# Fitting an antibody Fv to a basic helix of Cas2

This site on the bacterial CRISPR-associated endoribonuclease Cas2 posed a problem of mixed chemistry. A helix crowded with lysine and arginine also exposed proline, leucine and tyrosine, while the neighbouring loops and strands contributed aspartates and another leucine. A binder had to accommodate positive charge, negative charge and nonpolar surface within one footprint.

Target sequence: MRQTYVVAYDISDPKRLRKVYKTMRGYGEHVQLSVFRCELTEMERLELRGKLGEIIHHREDQVLFVDVGPAHGRAMTSFSSIGRPYGQAPLLAIVV

Starting Fv: VH: QVQLQESGPGLVKPSQTLSLTCSFSGFSLTDDDLGVGWIRQPSGKGLEWLAYIDSDDFTEYNPSLKSRLTISKDTSKNQVSLKITSVTAADTAVYFCARDNDLGYDYWGQGTLVTVSS VL: DIQMTQSTSSLSASVGDRVTITCRASQRIRNYLAWYQQKPGKAVKLLIYYANKLQSGVPSRFSGSGSGTDYTLTISSLQQEDFATYFCQQYLQFPWTFGQGTKLEIK

Modelled complex:
């Protein structure tokens, strides 16, 4: 079963930041600065956490996973915006 | 000793595909944390970033141009190529390639002028 | 997309002057900002990265400062070879974007 996550990160080093961004591009859609929308199975979520854990500095960096519900349930209507309109793009292929 | 050099056709007719090659020396795209980007500058105007490819085969494109751009590399030849389809006069510019070390574009080529004209 | 604005398109100065060039981002860029020098017929040269770090081989009269959305390039004592066009660039997020450039001309 796929759950939609908002994944937000705060990375204090430029090289680690680039690597986190590149990793996230394999798992979801870039929504805005350091924020991605991802539709993940539990296995994919654990895999992503492992990959990010190998990149980040555990004392200086932070990655937040916010579970917004089943991908074809509440998560489909959970996003709204002001300012520049939020438009959902097709998700990129998930790297397994 | 890092050097990059752009080569291109000089003149291209509208609707055709523009092909550019960046040949470089003094580094390889087998080296970690390195990439090559393409930037263009229309006459008398600013710089516009186009595309990027790195040692991990990661690619990124300017979203306003993405449907027309293809970047690729040939690591054995130390070359990166950019194709721009369906060109118009708006694509007339000097085209640069540059090395990205994740901290900026630290080495640039001298640029190659491409004119799109009938 | 993050827009970069250099409000001054050209600037006149004399050798020996202290020159300041400004750059503004449309949102906070966390010092992920580079400064470049462009002269006609020459390869573009990186001067400053991460807002305030001097690139190897760049004279110490160049310095960068700022934070958040507002950034500055300073040339402490202008030399004849410093007359050029200067661009800022953000590299916090794709697409990378550049300021419009500030042309520094001899007075």
């Amino acid at each position: 079963m796929r759950q939609t996550y908002v994944v937000a990160y705060d990375i204090s080093d430029p090289k680690r930041l680039r690597k986190v961004y590149k990793t996230m591009r394999g798992y979801g859609e870039h929504v805005q600065l350091s924020v991605f929308r991802c539709e993940l199975t539990e296995m994919e979520r654990l895999e992503l956490r492992g990959k990010l854990g190998e990149i980040i500095h555990h004392r200086e960096d932070q990655v937040l996973f916010v579970d917004v519900g089943p991908a074809h349930g509440r998560a489909m209507t959970s996003f709204s915006s002001i300012g520049r309109p939020y438009g959902q793009a097709p998700l990129l292929a998930i790297v397994v | 000793q890092v050097q990059l050099q752009e080569s291109g056709p000089g003149l291209v007719k509208p609707s055709q595909t523009l092909s550019l090659t960046c040949s470089f020396s003094g580094f390889s795209l087998t080296d970690d944390d390195l990439g090559v980007g393409w930037i263009r500058q229309p006459s008398g105007k600013g710089l516009e970033w186009l595309a990027y490819i790195d040692s991990d085969d990661f690619t990124e494109y300017n979203p306003s141009l993405k449907s027309r751009l293809t970047i690729s590399k040939d690591t054995s030849k130390n070359q990166v190529s950019l194709k721009i389809t369906s060109v118009t006069a708006a694509d007339t510019a000097v085209y640069f390639c540059a090395r990205d070390n994740d901290l900026g574009y630290d080495y640039w080529g001298q640029g190659t002028l491409v004119t799109v004209s009938s | 997309d993050i827009q970069m604005t250099q409000s001054t398109s050209s600037l006149s100065a004399s050798v020996g002057d202290r020159v300041t060039i400004t750059c503004r981002a449309s949102q906070r860029i966390r010092n992920y900002l580079a400064w470049y020098q462009q002269k006609p017929g020459k390869a573009v040269k990186l001067l400053i990265y991460y807002a305030n770090k001097l690139q190897s081989g760049v004279p110490s009269r160049f310095s960068g400062s700022g934070s958040g959305t507002d950034y500055t390039l300073t040339i402490s004592s202008l030399q004849q070879e410093d007359f050029a066009t200067y661009f800022c660039q953000q590299y916090l997020q794709f697409p990378w974007t550049f300021g419009q450039g500030t042309k520094l001309e001899i007075k």

All structures and binding outcomes described here were computed, and none was measured. Binder residues are marked heavy or light and numbered sequentially along each chain, without an antibody numbering scheme; unmarked residues belong to Cas2. Each round was compared with the parent, meaning the best design up to that point, and only a predicted improvement replaced it.

## Round 1: light Y32R

Light Y32, in CDR-L1, rested against P14 and L17 of Cas2. Relative to the parent, light Y32R was predicted to be detrimental to binding.

The variant could not be placed reliably on the target, so its contacts were unknown. A positive charge was probably a poor match for a nonpolar patch on an already basic helix.

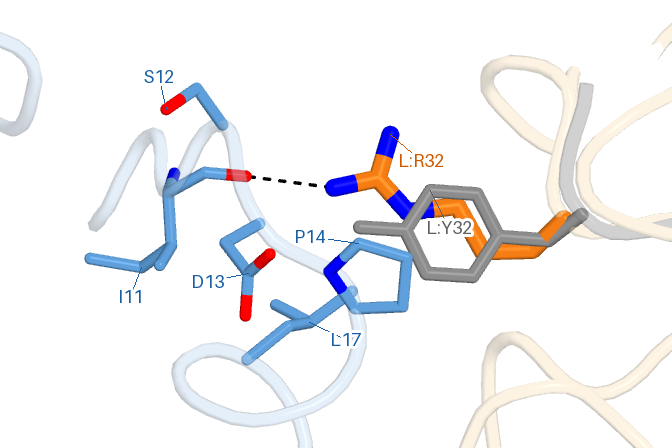
Light Y32R, with the old side chain in gray, the new one in orange and Cas2 residues, including P14 and L17, in blue. Dashes in these pictures mark polar contacts in a single prediction; the discussion ignores those that don't recur across predictions.

## Round 2: heavy F58P

Heavy F58, in CDR-H2, lay across Y21, K22 and R25. In the prediction, heavy F58P disfavored complex formation.

No dependable pose emerged. A phenyl ring can cover both a tyrosine and the aliphatic stems of basic side chains. Proline likely gave up that coverage, and its constrained backbone may also have distorted the loop.

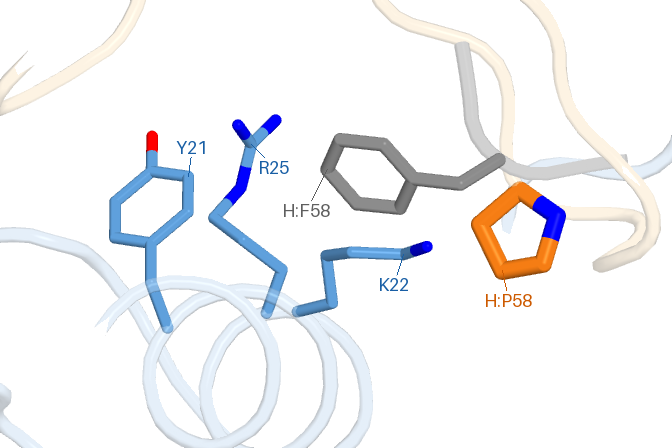
Heavy F58P beside Y21, K22 and R25 of Cas2.

## Round 3: heavy D54Y + heavy F58S + light R28M

In CDR-H2, heavy D54 formed a salt bridge with K22, next to the packing of heavy F58 against Y21, K22 and R25. Light R28, in CDR-L1, only grazed L33. Carrying heavy D54Y + heavy F58S + light R28M, the binder formed a weaker modelled interaction than the parent.

The new geometry was uncertain. Removing both a charge partner and an aromatic cover from K22 was a plausible cause, but the three effects could not be separated.

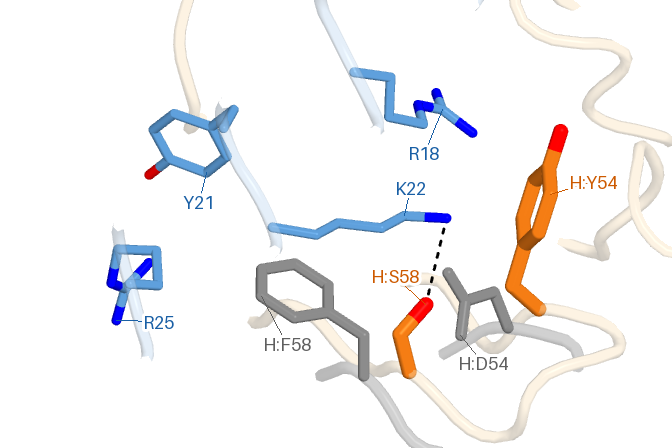
Heavy F58S and heavy D54Y with R18, Y21, K22 and R25 of Cas2.

## Round 4: heavy E60D

Heavy E60, in CDR-H2, made a hydrogen bond to Y21 and a salt bridge with R25. Heavy E60D, which shortened the side chain by one methylene, was expected to leave the strength of the complex about unchanged, and the parent stayed.

The pose was too uncertain to show whether either contact survived. Keeping a negative charge near the flexible R25 may have been enough.

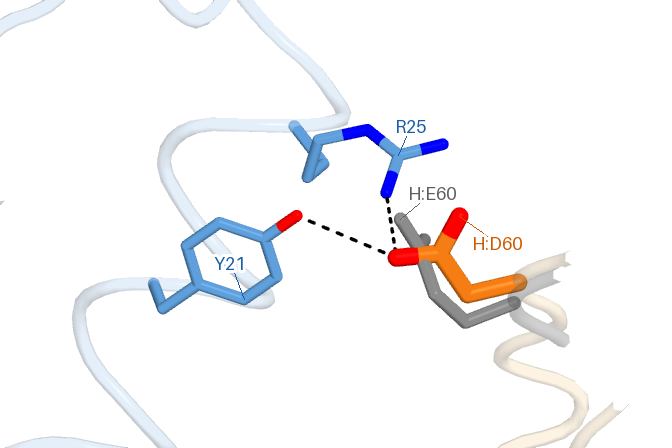
Heavy E60D near Y21 and R25 of Cas2.

## Round 5: heavy F58L

Heavy F58L exchanged the ring that covered Y21, K22 and R25 for a branched aliphatic group. The change seemed to hurt predicted binding.

No trustworthy contacts could be assigned to the leucine. Taken with the proline result, this suggested that nonpolar character alone was insufficient, and that the broad, flat face of phenylalanine suited this stretch of helix.

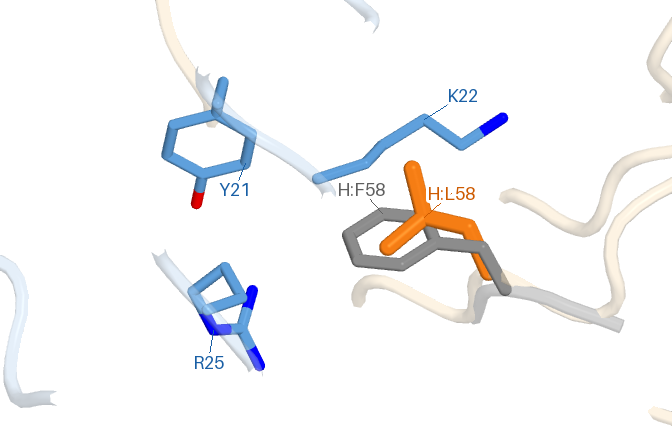
Heavy F58L, laid onto the parent's pose, with Y21, K22 and R25 of Cas2.

## Round 6: heavy L103Y

Heavy L103, in CDR-H3, sat against P14 and K15. With heavy L103Y, the binder appeared in the model to bind about as tightly, and the mutation was not kept.

Tyrosine touched the same residues, and neighbouring heavy D102 gained a salt bridge with K15. The position apparently had room for a ring, while the added ion pair brought no evident net benefit.

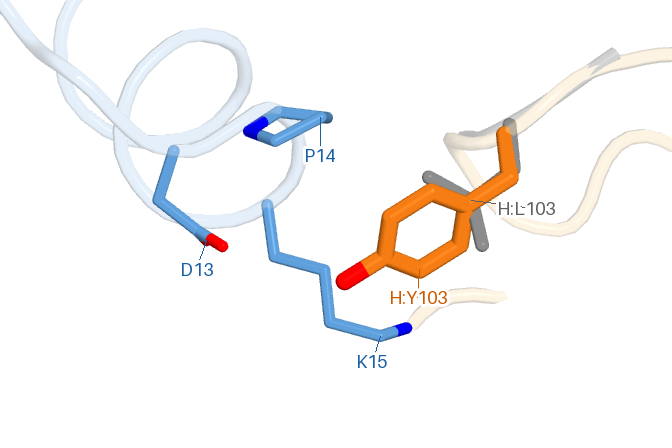
Heavy L103Y alongside D13, P14 and K15 of Cas2.

## Round 7: heavy D102S

Heavy D102, in CDR-H3, leaned on R18 and formed a salt bridge with it. Relative to the parent, heavy D102S was predicted to be beneficial for binding, and this variant became the new parent.

Serine gave up the salt bridge and settled against K15. Because heavy D100 already paired with R18, a second carboxylate may have cost more in desolvation, or in repulsion within the loop, than it returned. A small, neutral side chain would ease both costs.

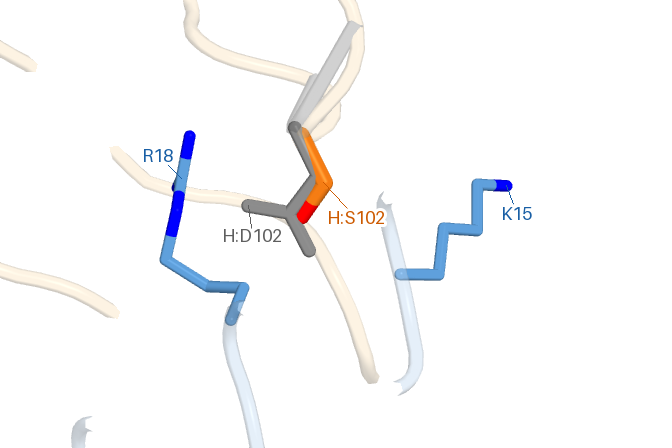
Heavy D102S with K15 and R18 of Cas2.

## Round 8: heavy E60Q + light R30G + light L92F

In the new parent, heavy E60 paired with R25. Light R30, in CDR-L1, formed a salt bridge with D10 and a hydrogen bond to the I11 backbone, and light L92, in CDR-L3, touched L33. Heavy E60Q + light R30G + light L92F was computed to strongly disfavor complex formation.

The variant had no reliable placement. Two mutations removed charges that had formed salt bridges in different parts of the site, and the third added bulk near L33. Any of them could have contributed to the large loss.

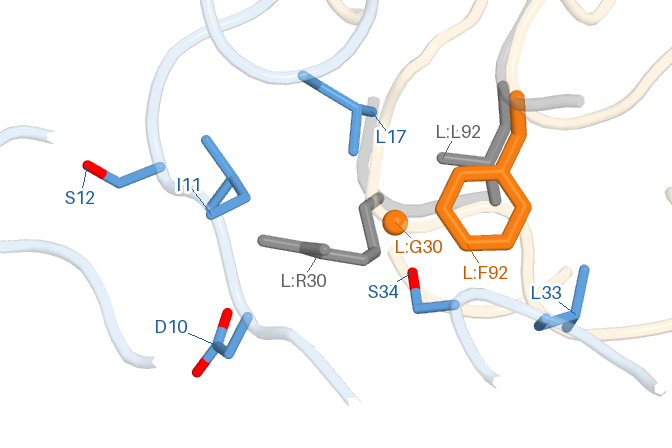
Light L92F and light R30G near Cas2 residues including D10, I11, L17 and L33.

## Round 9: heavy N101D

Heavy N101, in CDR-H3, made only glancing contact with K15. Carrying heavy N101D, the binder formed a predicted interaction that roughly matched the parent's, so asparagine was retained.

Aspartate likewise stayed at the fringe of K15. Extra negative charge seemed to offer little without a well-placed partner, even against a basic helix.

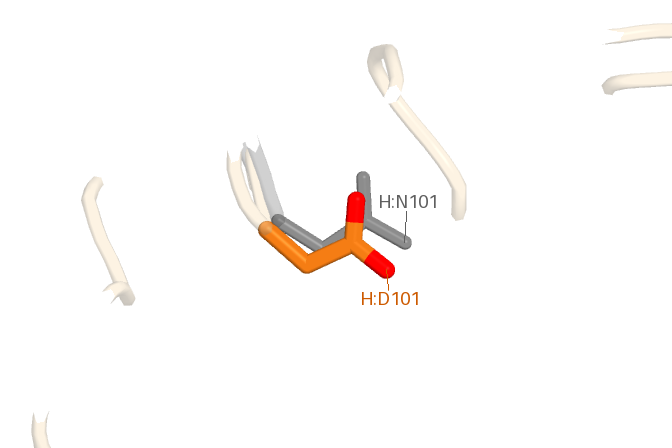
Heavy N101D, with no Cas2 residue close enough to be drawn.

## Round 10: light L92I

Light L92I replaced the leucine next to L33 with its β-branched isomer. This mutation was expected to leave the complex about as stable as before, and the parent was unchanged.

Isoleucine still met L33, although light R30 lost its hydrogen bond to the I11 backbone. The two aliphatic side chains were probably close to interchangeable here.

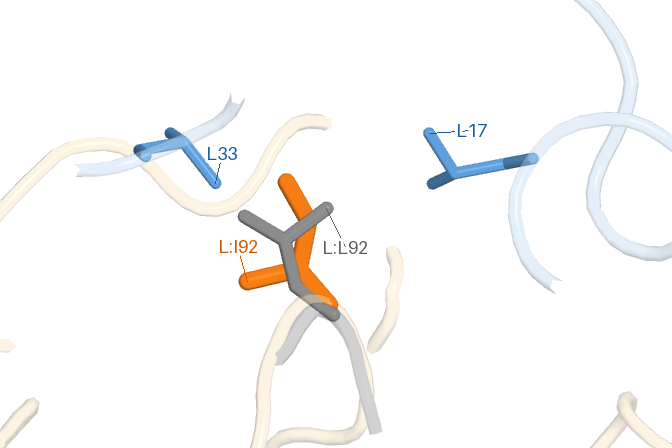
Light L92I beside L17 and L33 of Cas2.

## Round 11: light W96L

Light W96, in CDR-L3, lay against R18. The light W96L change seemed to help predicted binding, and it joined heavy D102S in the parent.

Leucine scarcely reached R18, but heavy S102 now packed against that arginine, while light Y50 in CDR-L2 lost its contact with P14. Removing the bulky indole may have let R18 and CDR-H3 fit together more comfortably, though the contacts alone did not establish this.

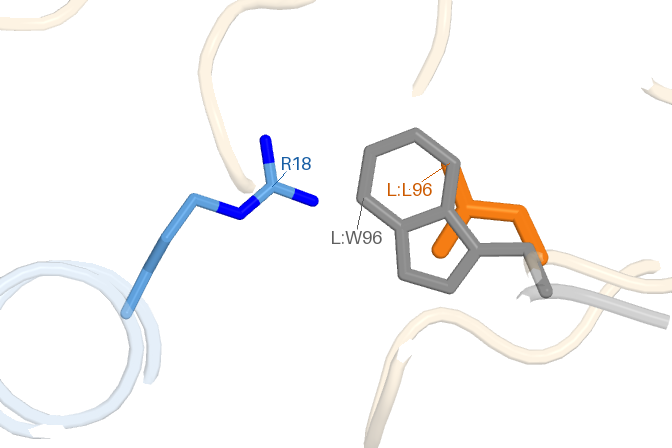
Light W96L near R18 of Cas2.

## Round 12: heavy D32E + heavy Y105F + light L92I

Heavy D32, in CDR-H1, formed a salt bridge with K19. Heavy Y105, in CDR-H3, had no persistent contact with Cas2, and light L92 touched L33. With heavy D32E + heavy Y105F + light L92I, the binder appeared in the model to bind more tightly, and all three were carried forward.

The contacts did not explain the gain: glutamate still paired with K19, phenylalanine made no lasting contact, and isoleucine still met L33. Longer reach at heavy E32 or altered loop packing around heavy F105 were possibilities. Light L92I had been neutral alone in an earlier parent, and no single mutation could be credited.

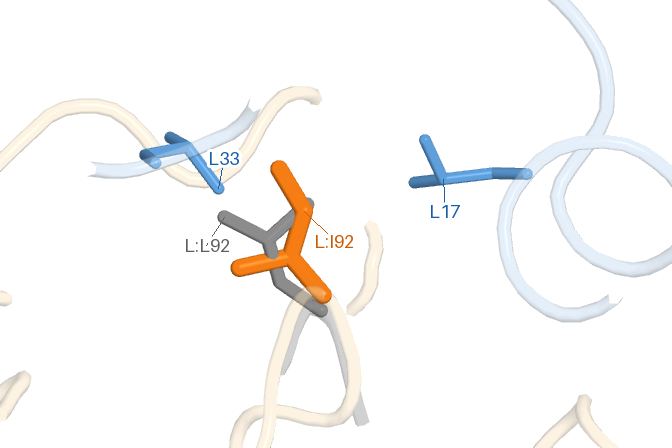
Light L92I, one of this round's mutations, with L17 and L33 of Cas2.

## Round 13: light I92Y

Light I92Y put a phenol ring where the newly adopted isoleucine contacted L33. Relative to the parent, it was computed to be detrimental to binding.

Tyrosine reached both L17 and L33. Elsewhere, heavy E60 gained packing with Y21, light R30 with S12, and light Y32 formed a hydrogen bond to the I11 backbone, while heavy S102 lost touch with R18. The larger ring may have shifted the Fv at the expense of its fit around R18. A longer list of contacts did not bring better predicted binding.

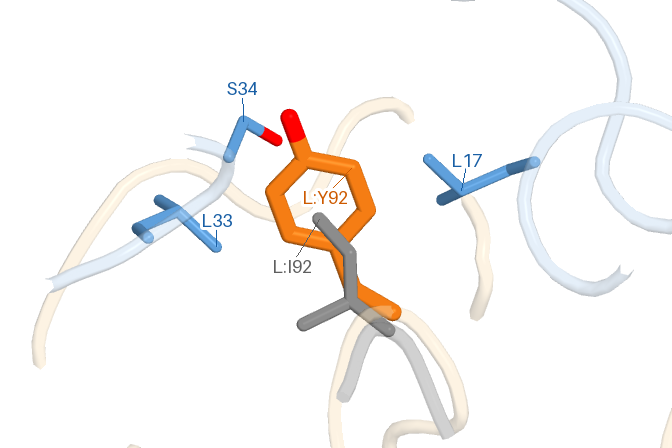
Light I92Y beside L17, L33 and S34 of Cas2.

## Round 14: heavy S102F + heavy L103I + light Q93F

Heavy S102 lay against K15 and R18, heavy L103 against P14 and K15, and light Q93, in CDR-L3, against L33. In the prediction, heavy S102F + heavy L103I + light Q93F greatly disfavored complex formation.

Heavy F102 kept both partners, heavy I103 kept only P14, and light F93 touched H30 as well as L33. Other loops also changed: heavy E32 lost its salt bridge with K19, heavy D33 its packing with K15, and heavy D56 its packing with K22. Added bulk may have eased these acidic loops away from the helix, but the responsible mutation was not isolated.

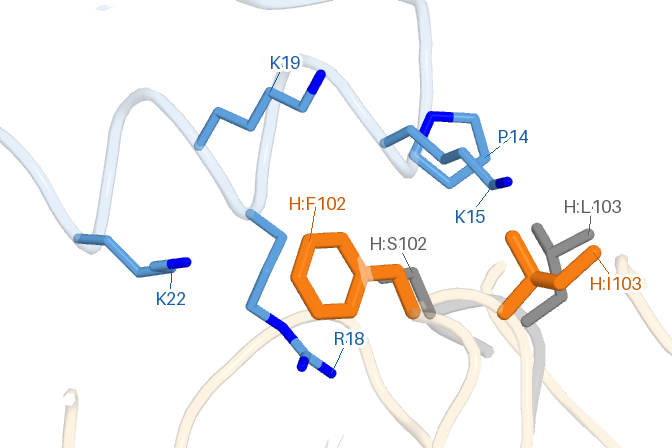
Heavy S102F and heavy L103I with P14, K15, R18, K19 and K22 of Cas2.

## Round 15: heavy D33E

Heavy D33, in CDR-H1, touched K15 and formed a salt bridge with K19. Carrying heavy D33E, the binder formed a modelled interaction about equal to the parent's, and aspartate stayed.

Glutamate bridged to both K15 and K19, but heavy E32 lost its pairing with K19, and heavy D56 no longer packed against K22. The longer acid apparently redistributed the ion pairs without a net gain.

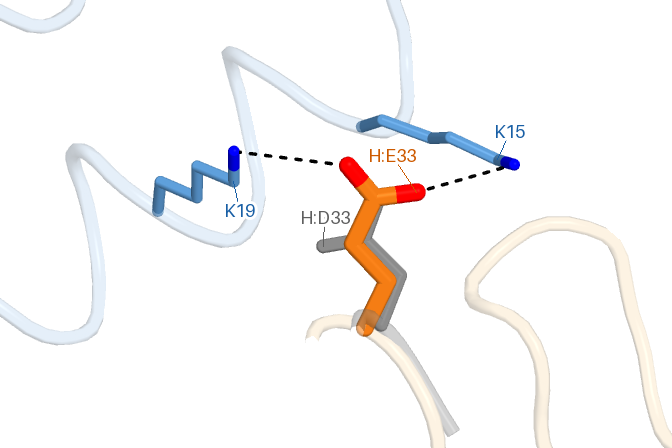
Heavy D33E near K15 and K19 of Cas2.

## Round 16: light Y32A

Light Y32A trimmed the side chain resting on P14 and L17 to a methyl group. It was expected to leave the strength of the complex essentially unchanged, and it was not adopted.

Alanine made no sustained contact, but light Y50 picked up P14 and light I92 picked up L17. These neighbours probably compensated for the missing ring. By inference, the penalty in round 1 owed more to introducing arginine than to losing tyrosine, although the parents differed.

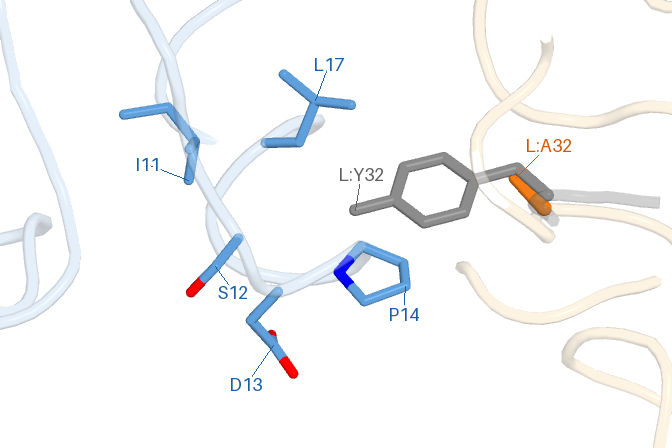
Light Y32A near Cas2 residues including I11, P14 and L17.

## The resulting design

The best design was the parent established in round 12, carrying heavy D32E + heavy D102S + heavy Y105F + light L92I + light W96L. It was predicted to bind far better than the starting Fv, with moderate confidence in the modelled interface.

Final Fv: VH: QVQLQESGPGLVKPSQTLSLTCSFSGFSLTDEDLGVGWIRQPSGKGLEWLAYIDSDDFTEYNPSLKSRLTISKDTSKNQVSLKITSVTAADTAVYFCARDNSLGFDYWGQGTLVTVSS VL: DIQMTQSTSSLSASVGDRVTITCRASQRIRNYLAWYQQKPGKAVKLLIYYANKLQSGVPSRFSGSGSGTDYTLTISSLQQEDFATYFCQQYIQFPLTFGQGTKLEIK

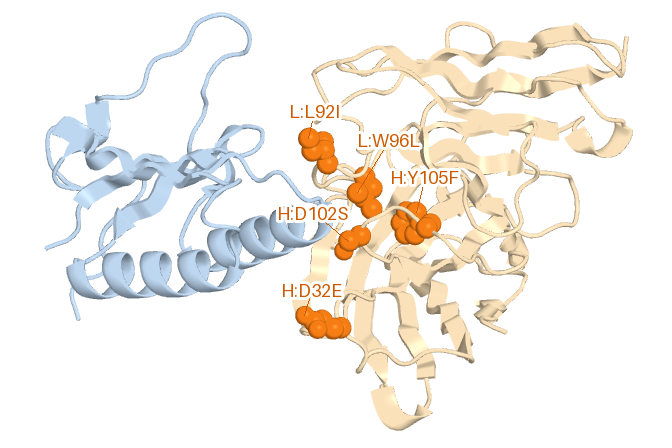
The whole final complex, with Cas2 in pale blue, the Fv in pale orange and the side chains that differ from the start as orange spheres.

## What this site asked of a binder

The predictions favored heavy-chain acids placed directly opposite the helix's basic residues: heavy E32 and heavy D33 at K19, heavy D54 and heavy D56 at K22, heavy E60 at R25, and heavy D100 at R18. Light R30 supplied the opposite charge for D10. These pairings were present in the final model, although none of these charges was removed on its own. Extra acid was not rewarded, since heavy N101D was neutral and serine outperformed aspartate at heavy 102.

For packing, the predictions favored phenylalanine at heavy 58 over Y21, K22 and R25, leucine or tyrosine at heavy 103 against P14 and K15, and leucine or isoleucine at light 92 beside L33. Light Q93 also met L33, and light F94 covered R18 and Y21. Around R18, the smaller heavy S102 and light L96 were preferred to the original residues.

The predictions argued against arginine at light 32, proline or leucine at heavy 58, and tyrosine at light 92. The largest predicted losses came from combinations that removed salt-bridging charges while adding bulk, or that put new aromatic rings into both CDR3 loops at once.